User: What is the target, and where does the minibinder sit on it?

Model: It is a putative phosphoglycerate mutase from Rhodospirillales. The site combines an exposed loop with neighboring helices bearing hydrophobic and charged side chains. All structures and outcomes here are computational predictions, unchecked by experiment.

User: The target sequence is MPMQLLRQTFYFLRHGETDWNRIGLVQGRVNMPLNGTGLAQARAARDLLRDAGIGTICTSPLDRAQLTADIIAAGLHVPVRVIDNLRECGFGAREGHPKGAWYDAWRNGTTPAGAERFPAFLERALDGLNEALSCPGPVLIVAHGGIYGAIERFAGIARRERIPNGVPLFHAPPPKPLLAWRRQQIAGFAAA
The starting binder is MRLFTRSELARFRSRREFLRDIALYLAAVRRFYRRTGDREYLRPRLRDARAQIADYRRTHRFAD

In silico complex, binder last:
């Protein structure tokens, strides 16, 4: 069967900024905490989402995502579910180093030492995304840049080179399967 | 340096909300320190959080 996102509306939020985001280093599974900008971004996202009617927040287990989700949840009074498969891709030897040409090579099948293979990452990311999309909606998914790359691929949405931290993105399924999903950016804090 | 700006401090709705966010932040910073041993990451962030608590108390009063 073709692998597809469950057809539910959702919001996606890349976790708030960390110090490694600010200096352009890839984090993967390194569990960097939010920095001060990241905390402010989480609060701003909470304010932007106040009237979105969020029924469930689903988050990556990594600290930067969970803290973002917890700040938002406290203001919205909604349950938070931690979904392990929403964690960022393990980038192995590339963790702590700049994003570069290796990132596109990884997406095309050239796996850095110790990193998750891209097809395996896509498979488990879809499992995590569909676990989230089975929750009472609208769902807010708090996760990572790699996870958003998987969303773009499964939703048929044009790839963005960079997704800003803390900016909510709304997604709605197309009227027919296999067409591209609709995406709308919710106004938010610009990432550096 | 600063965890929150003055404008951001003014937007906390209660002492409980402010202290909750700081506690969540510090728990994450301490977990990172326990995993890495990185004192140079921990020390300034602990110092900055303590300064922010003091600054908040000086600029915002709440009934206890």
């Amino acid at each position: 069967m073709p692998m597809q996102l469950l057809r539910q509306t959702f919001y996606f939020l890349r976790h708030g900024e960390t110090d490694w985001n600010r200096i352009g280093l890839v984090q993967g599974r390194v569990n960097m905490p939010l920095n001060g900008t990241g905390l402010a971004q989480a609060r701003a996202a909470r304010d932007l989402l106040r009237d979105a009617g969020i029924g469930t927040i689903c988050t990556s287990p990594l600290d930067r995502a969970q803290l973002t989700a917890d700040i938002i949840a406290a203001g919205l009074h909604v349950p938070v579910r931690v979904i392990d498969n929403l964690r960022e891709c393990g980038f192995g030897a590339r963790e702590g180093h700049p994003k570069g040409a290796w990132y596109d090579a990884w997406r095309n099948g050239t796996t850095p030492a110790g990193a998750e293979r891209f097809p395996a990452f896509l498979e488990r990311a879809l499992d995590g995304l569909n676990e989230a999309l089975s929750c009472p909606g609208p769902v807010l998914i708090v996760a990572h840049g790699g996870i958003y790359g998987a969303i773009e691929r499964f939703a048929g949405i044009a790839r963005r080179e960079r997704i800003p931290n803390g900016v909510p993105l709304f997604h709605a399924p197309p009227p027919k399967p296999l067409l591209a999903w609709r995406r709308q950016q919710i106004a938010g804090f610009a990432a550096a | 340096m600063r965890l929150f700006t003055r404008s951001e401090l003014a937007r906390f709705r209660s002492r409980r909300e402010f202290l909750r966010d700081i506690a969540l932040y510090l728990a994450a910073v301490r977990r990172f320190y326990r995993r890495t041993g990185d004192r140079e990451y921990l020390r300034p962030r602990l110092r900055d959080a303590r300064a922010q608590i003091a600054d908040y108390r000086r600029t915002h009063r709440f009934a206890d």
With E to F at position 8 of the binder, is the predicted complex more or less stable?

Model: Less stable. E8, in the first helix, rests against target A40, while the variant has no reliable placement. A negative charge may suit the vicinity of target R43 better than an aromatic ring. The starting design remains the running best.

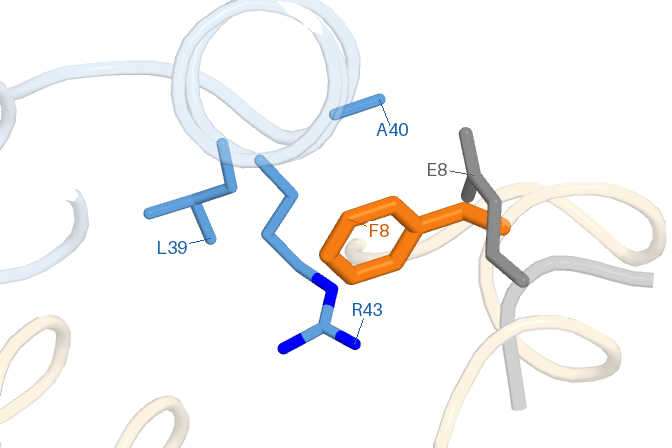
E to F at position 8 near target L39, A40 and R43, with the old side chain gray, the new one orange and target residues blue. Here and below, any dashes link polar atoms that lie close in one sampled model; the discussion ignores those that don't recur across predictions.

User: Does predicted affinity rise or fall with F to D at position 4, E to R at 8, E to H at 17 and Y to F at 41?

Model: It falls, and the pose becomes uncertain. In the running best, loop residue F4 covers target L39, E17 in the second helix forms salt bridges with target R43 and R46, and Y41 lies against target M32 and P33. Removing acids near those arginines plausibly hurts, but no mutation is isolated.

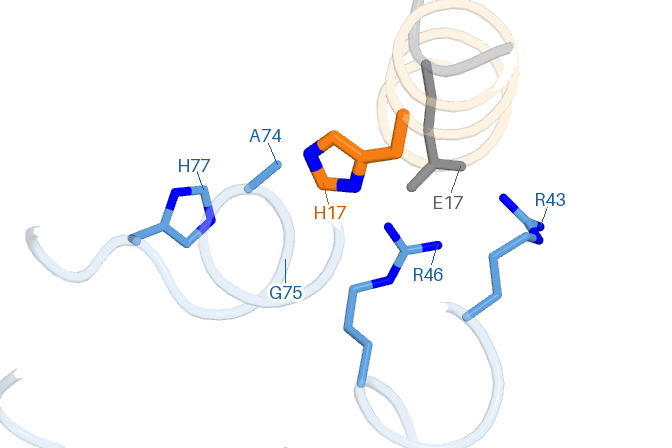
E to H at position 17, near target R43 and R46.

User: Are F to Y at position 4, R to E at 11, E to K at 17 and R to M at 31 together predicted to benefit engagement?

Model: No, they are detrimental, leaving no dependable pose. R11 had a backbone hydrogen bond to target R43. K17 would face positive charges, and M31 cannot reproduce R31's salt bridge to target D63. Either could contribute.

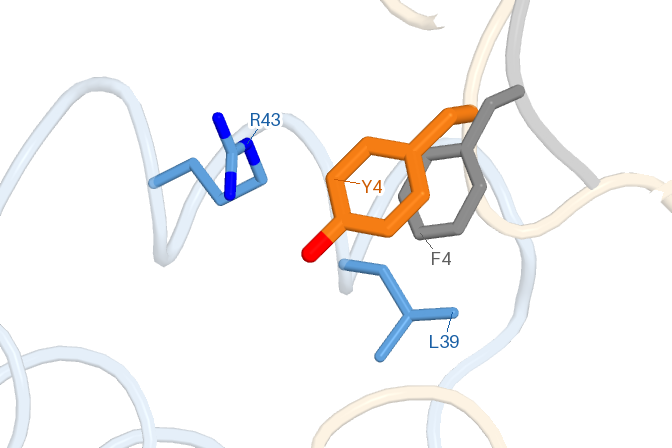
F to Y at position 4 near target L39 and R43, with the variant overlaid on the earlier pose.

User: With A to N at position 28 and R to E at 35, is the modelled complex more or less stable?

Model: More stable, making this the running best. In the second helix, N28 meets target P33 and D63, which alanine only grazed. E35 merely brushes target N31, giving up arginine's hydrogen bond there and its salt bridge to D63. The contacts do not readily explain the gain.

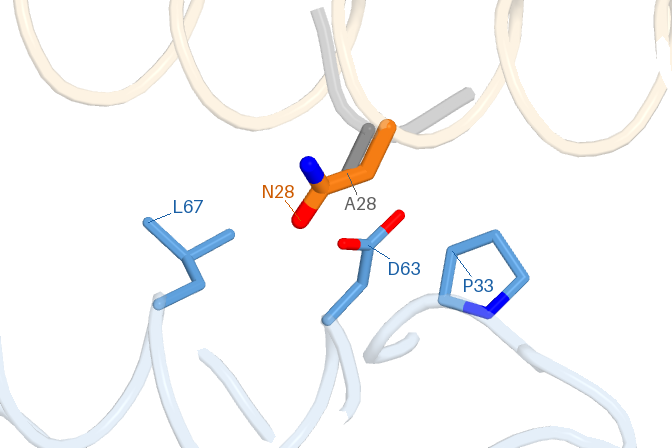
A to N at position 28, beside target P33, D63 and L67.

User: Do F to M at position 4 and Y to R at 41 raise or lower predicted affinity?

Model: They lower it sharply, and the binder has no trustworthy placement. This step removes the rings covering target L39 and target M32 and P33. Flexible chains, one charged, probably fit those hydrophobic surfaces less well.

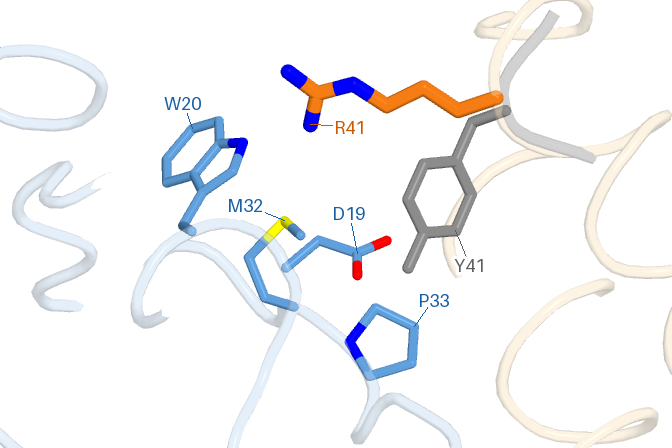
Y to R at position 41 near target D19, M32 and P33, with the variant overlaid on the earlier pose.

User: Is T to K at position 36 expected to benefit engagement?

Model: No, it is strongly detrimental. T36, in the second helix, has no persistent target contact, yet the variant lacks a reliable pose. The contacts offer no explanation.

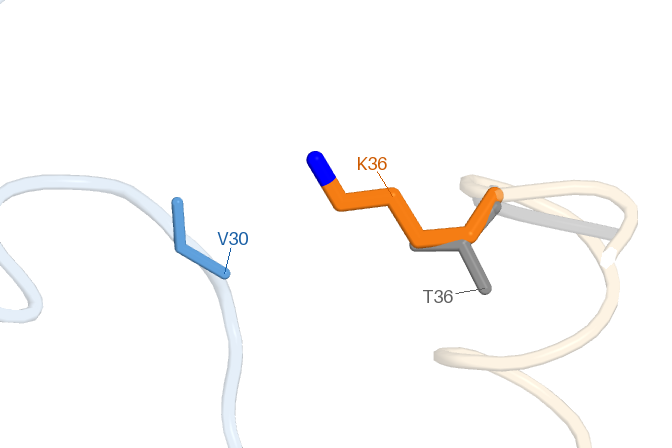
T to K at position 36, near target V30.

User: Does P to A at position 44 make the predicted complex more or less stable?

Model: More stable, so it joins the running best. Neither residue touches the target consistently. Alanine restores the backbone hydrogen bond donor that proline lacks, which may steady the binder's third helix.

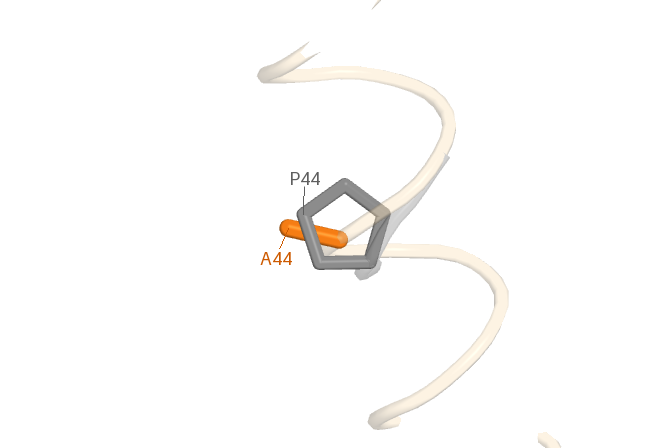
P to A at position 44, with no target residue close enough to draw.

User: Does Y to F at position 25 gain or lose predicted affinity?

Model: It loses affinity. This second-helix ring still meets target L39 and now reaches L34, while binder E35 gains a hydrogen bond to target N31. However, binder L3 leaves target G36. The hydroxyl may help position the binder, though the contacts do not establish that.

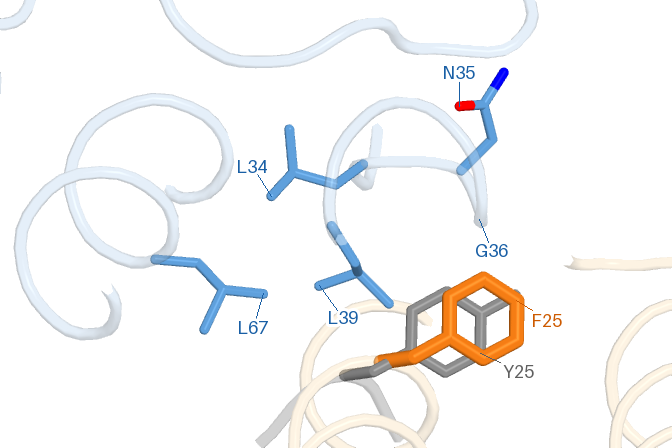
Y to F at position 25, near target L34, G36 and L39.

User: Are R to L at position 11 and N to L at 28 predicted to be beneficial?

Model: No, they are markedly detrimental. L11 loses the salt bridge that R11 makes to target D47 in the running best. L28 extends from target D63 to P33 and L67, while binder Y41 trades target P33 for D19. Crowding or the lost polar contact could be responsible.

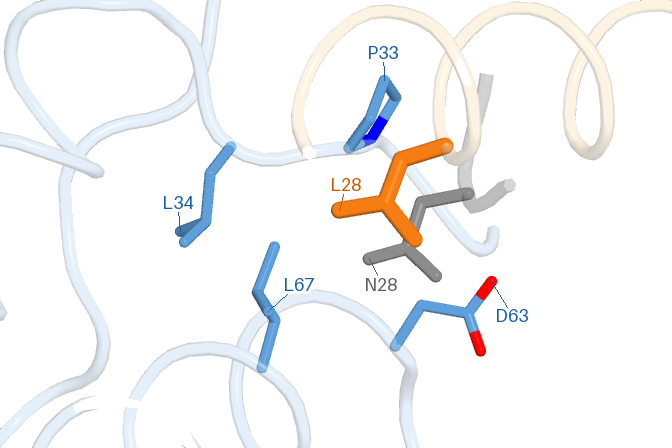
N to L at position 28, among target P33, L34, D63 and L67.

User: With R to H at position 2 and L to F at 24, is the computed complex more or less stable?

Model: Much less stable. Position 2, in the opening loop, loses a faint contact with target G36. F24, in the second helix, meets target L67 just as leucine did. The ring may be too bulky, but the contacts leave the cause unclear.

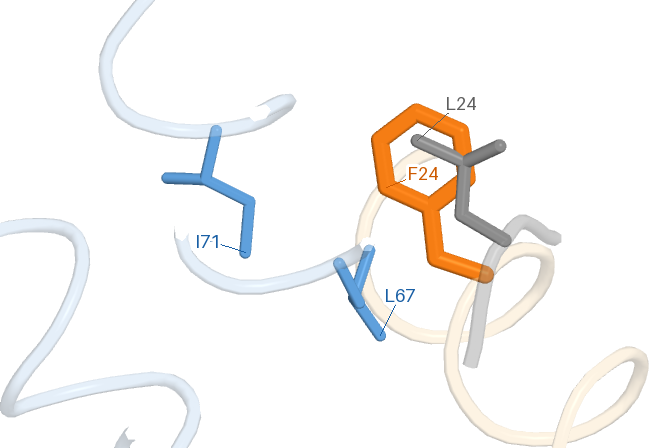
L to F at position 24, beside target L67 and I71.

User: Does predicted affinity rise or fall with L to V at position 3, F to H at 12, R to F at 20 and E to I at 35?

Model: It falls. The pose shifts, V3 only skims target G36, and H12 loses phenylalanine's contact with target R43. F20 removes a positive charge near target R43 and R46, but makes little contact, as does I35. Binder E17 loses its salt bridges to those arginines, which probably matters.

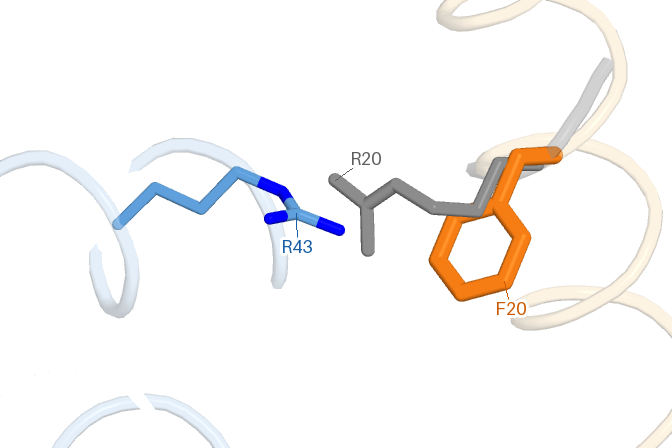
R to F at position 20 near target R43, with the old binder overlaid on the new pose.

User: Are F to H at position 4, E to D at 17, N to H at 28 and R to M at 31 expected to help engagement?

Model: No, they are detrimental. In a shifted pose, H28 gains a hydrogen bond to target D63, but M31 loses the salt bridge there. H4 leaves target L39 and A40, and the shorter D17 scarcely reaches target R46. The losses apparently outweigh the gain.

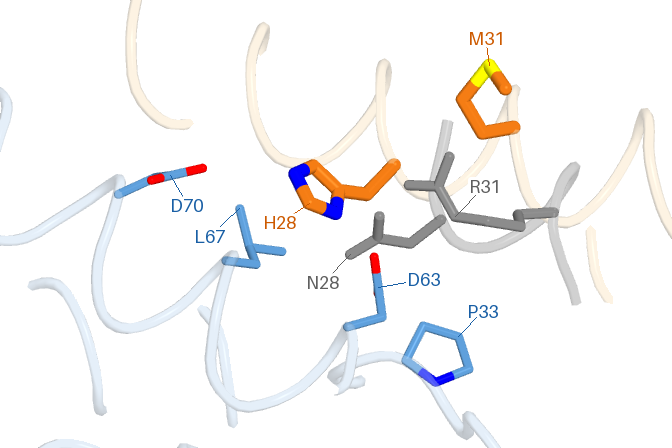
N to H at position 28 and R to M at 31, near target P33, D63 and L67.

User: Does R to Y at position 31 make the predicted complex more or less stable?

Model: Far less stable, with no convincing pose. R31, in the second helix, lies against target D63 and pairs with its charge. Tyrosine cannot form that salt bridge, so this single mutation suggests the pairing is an anchor.

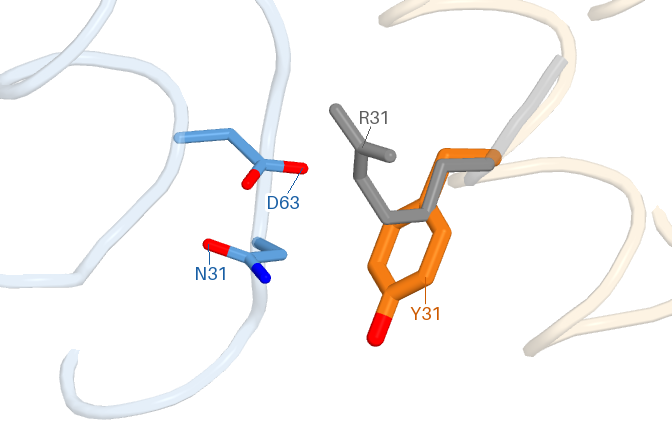
R to Y at position 31, near target N31 and D63.

User: Does N to A at position 28 gain or lose predicted affinity?

Model: It gains affinity and enters the running best. Asparagine touched target D63, whereas the restored alanine nestles against both P33 and D63. A small side chain seems to fit better, suggesting that the earlier paired gain came from R to E at 35.

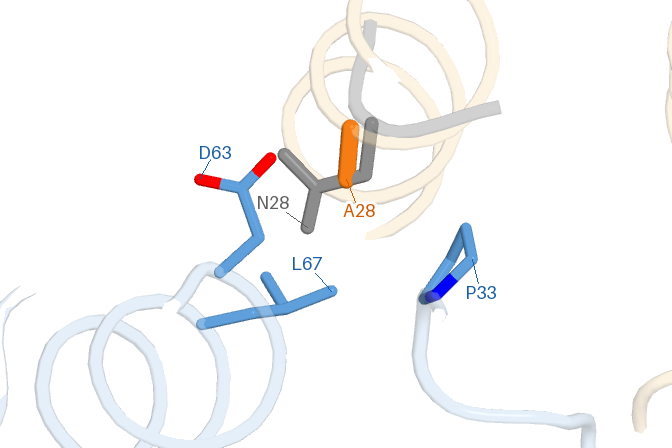
N to A at position 28, beside target P33, D63 and L67.

User: Are R to T at position 11, R to A at 13, D to I at 21 and R to G at 61 predicted to be beneficial?

Model: Yes, and all are carried forward. T11 hydrogen-bonds to target R43, which arginine only grazed in the preceding design. I21, in the second helix, trades aspartate's salt bridge to R43 for hydrophobic contact with target L39 and R43, still touching I71. Positions 13 and 61 have no steady contact before or after. Better packing and less positive charge may both help, but their shares are unknown.

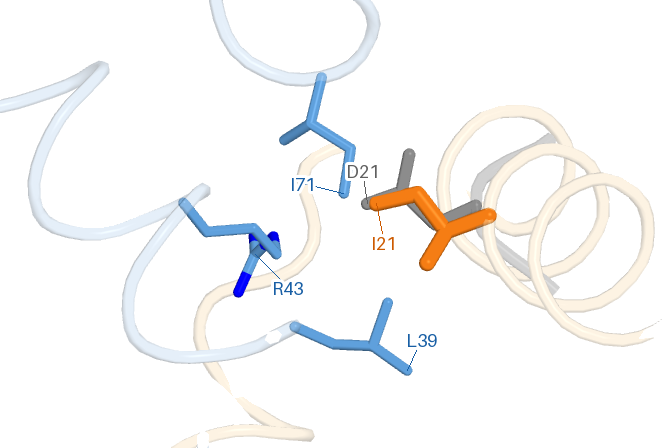
D to I at position 21, among target L39, R43 and I71.

User: With E to Q at position 8 and A to N at 28, is the modelled complex more or less stable?

Model: Much less stable, and the binder moves elsewhere. E8 lightly touched target A40 and R43, whereas Q8 meets target Q184 and Q185. Position 28 leaves target P33 and D63 for T9, G137 and P138. This step cannot separate the mutations.

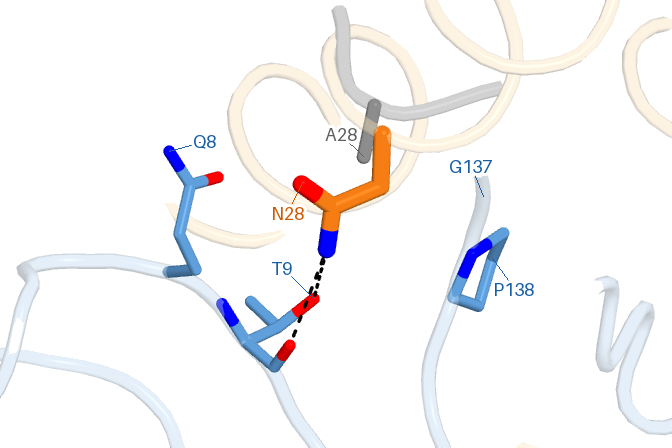
A to N at position 28 near target T9, G137 and P138, with the old binder overlaid on the new pose.

User: Does E to Q at position 8 alone gain or lose predicted affinity?

Model: It loses a great deal. The pose changes, with Q8 touching target G92 and hydrogen-bonding to target E95. Glutamine has nearly glutamate's shape, so the negative charge probably helps steer the binder toward target R43 despite little direct contact.

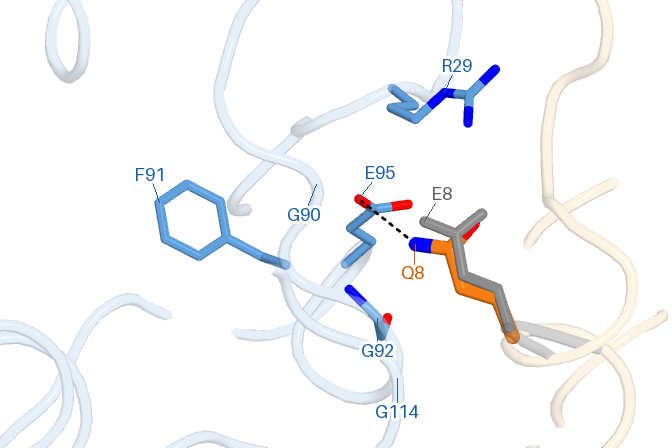
E to Q at position 8 near target G92 and E95, with the old binder overlaid on the new pose.

User: Which design is best overall?

Model: The one with T11, A13, I21, E35, A44 and G61. It is predicted to bind far better than the start, with a confidently modelled interface.

Its sequence is MRLFTRSELATFASRREFLRIIALYLAAVRRFYRETGDREYLRARLRDARAQIADYRRTHGFAD

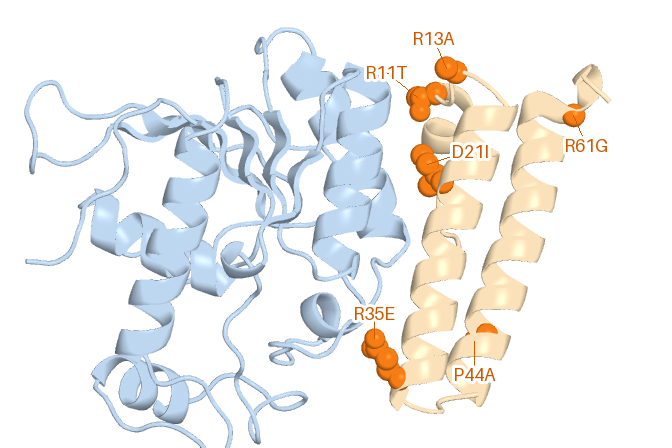
The final complex, with the target pale blue, the binder pale orange and side chains differing from the start as orange spheres.

User: What does this target want from a binder?

Model: The predictions favor hydrophobic cover flanked by complementary charges. Binder F4, I21 and Y25 cover target L39, L24 meets target L67, and F32 and Y41 lie over target M32 and P33. Around target R43 and R46, they favor glutamates at binder positions 8 and 17, accompanied by T11's hydrogen bonding and F12's ring. Target D63 is best served by arginine at 31, with a small alanine at 28. Alanine also beats proline at 44.

They disfavor removing the charge at 8 or 31, dropping the hydroxyl at 25, lysine at 36 and larger residues at 28. Replacing F4, F12, E17, L24 or Y41 also looks risky, though that evidence comes only from combined mutations.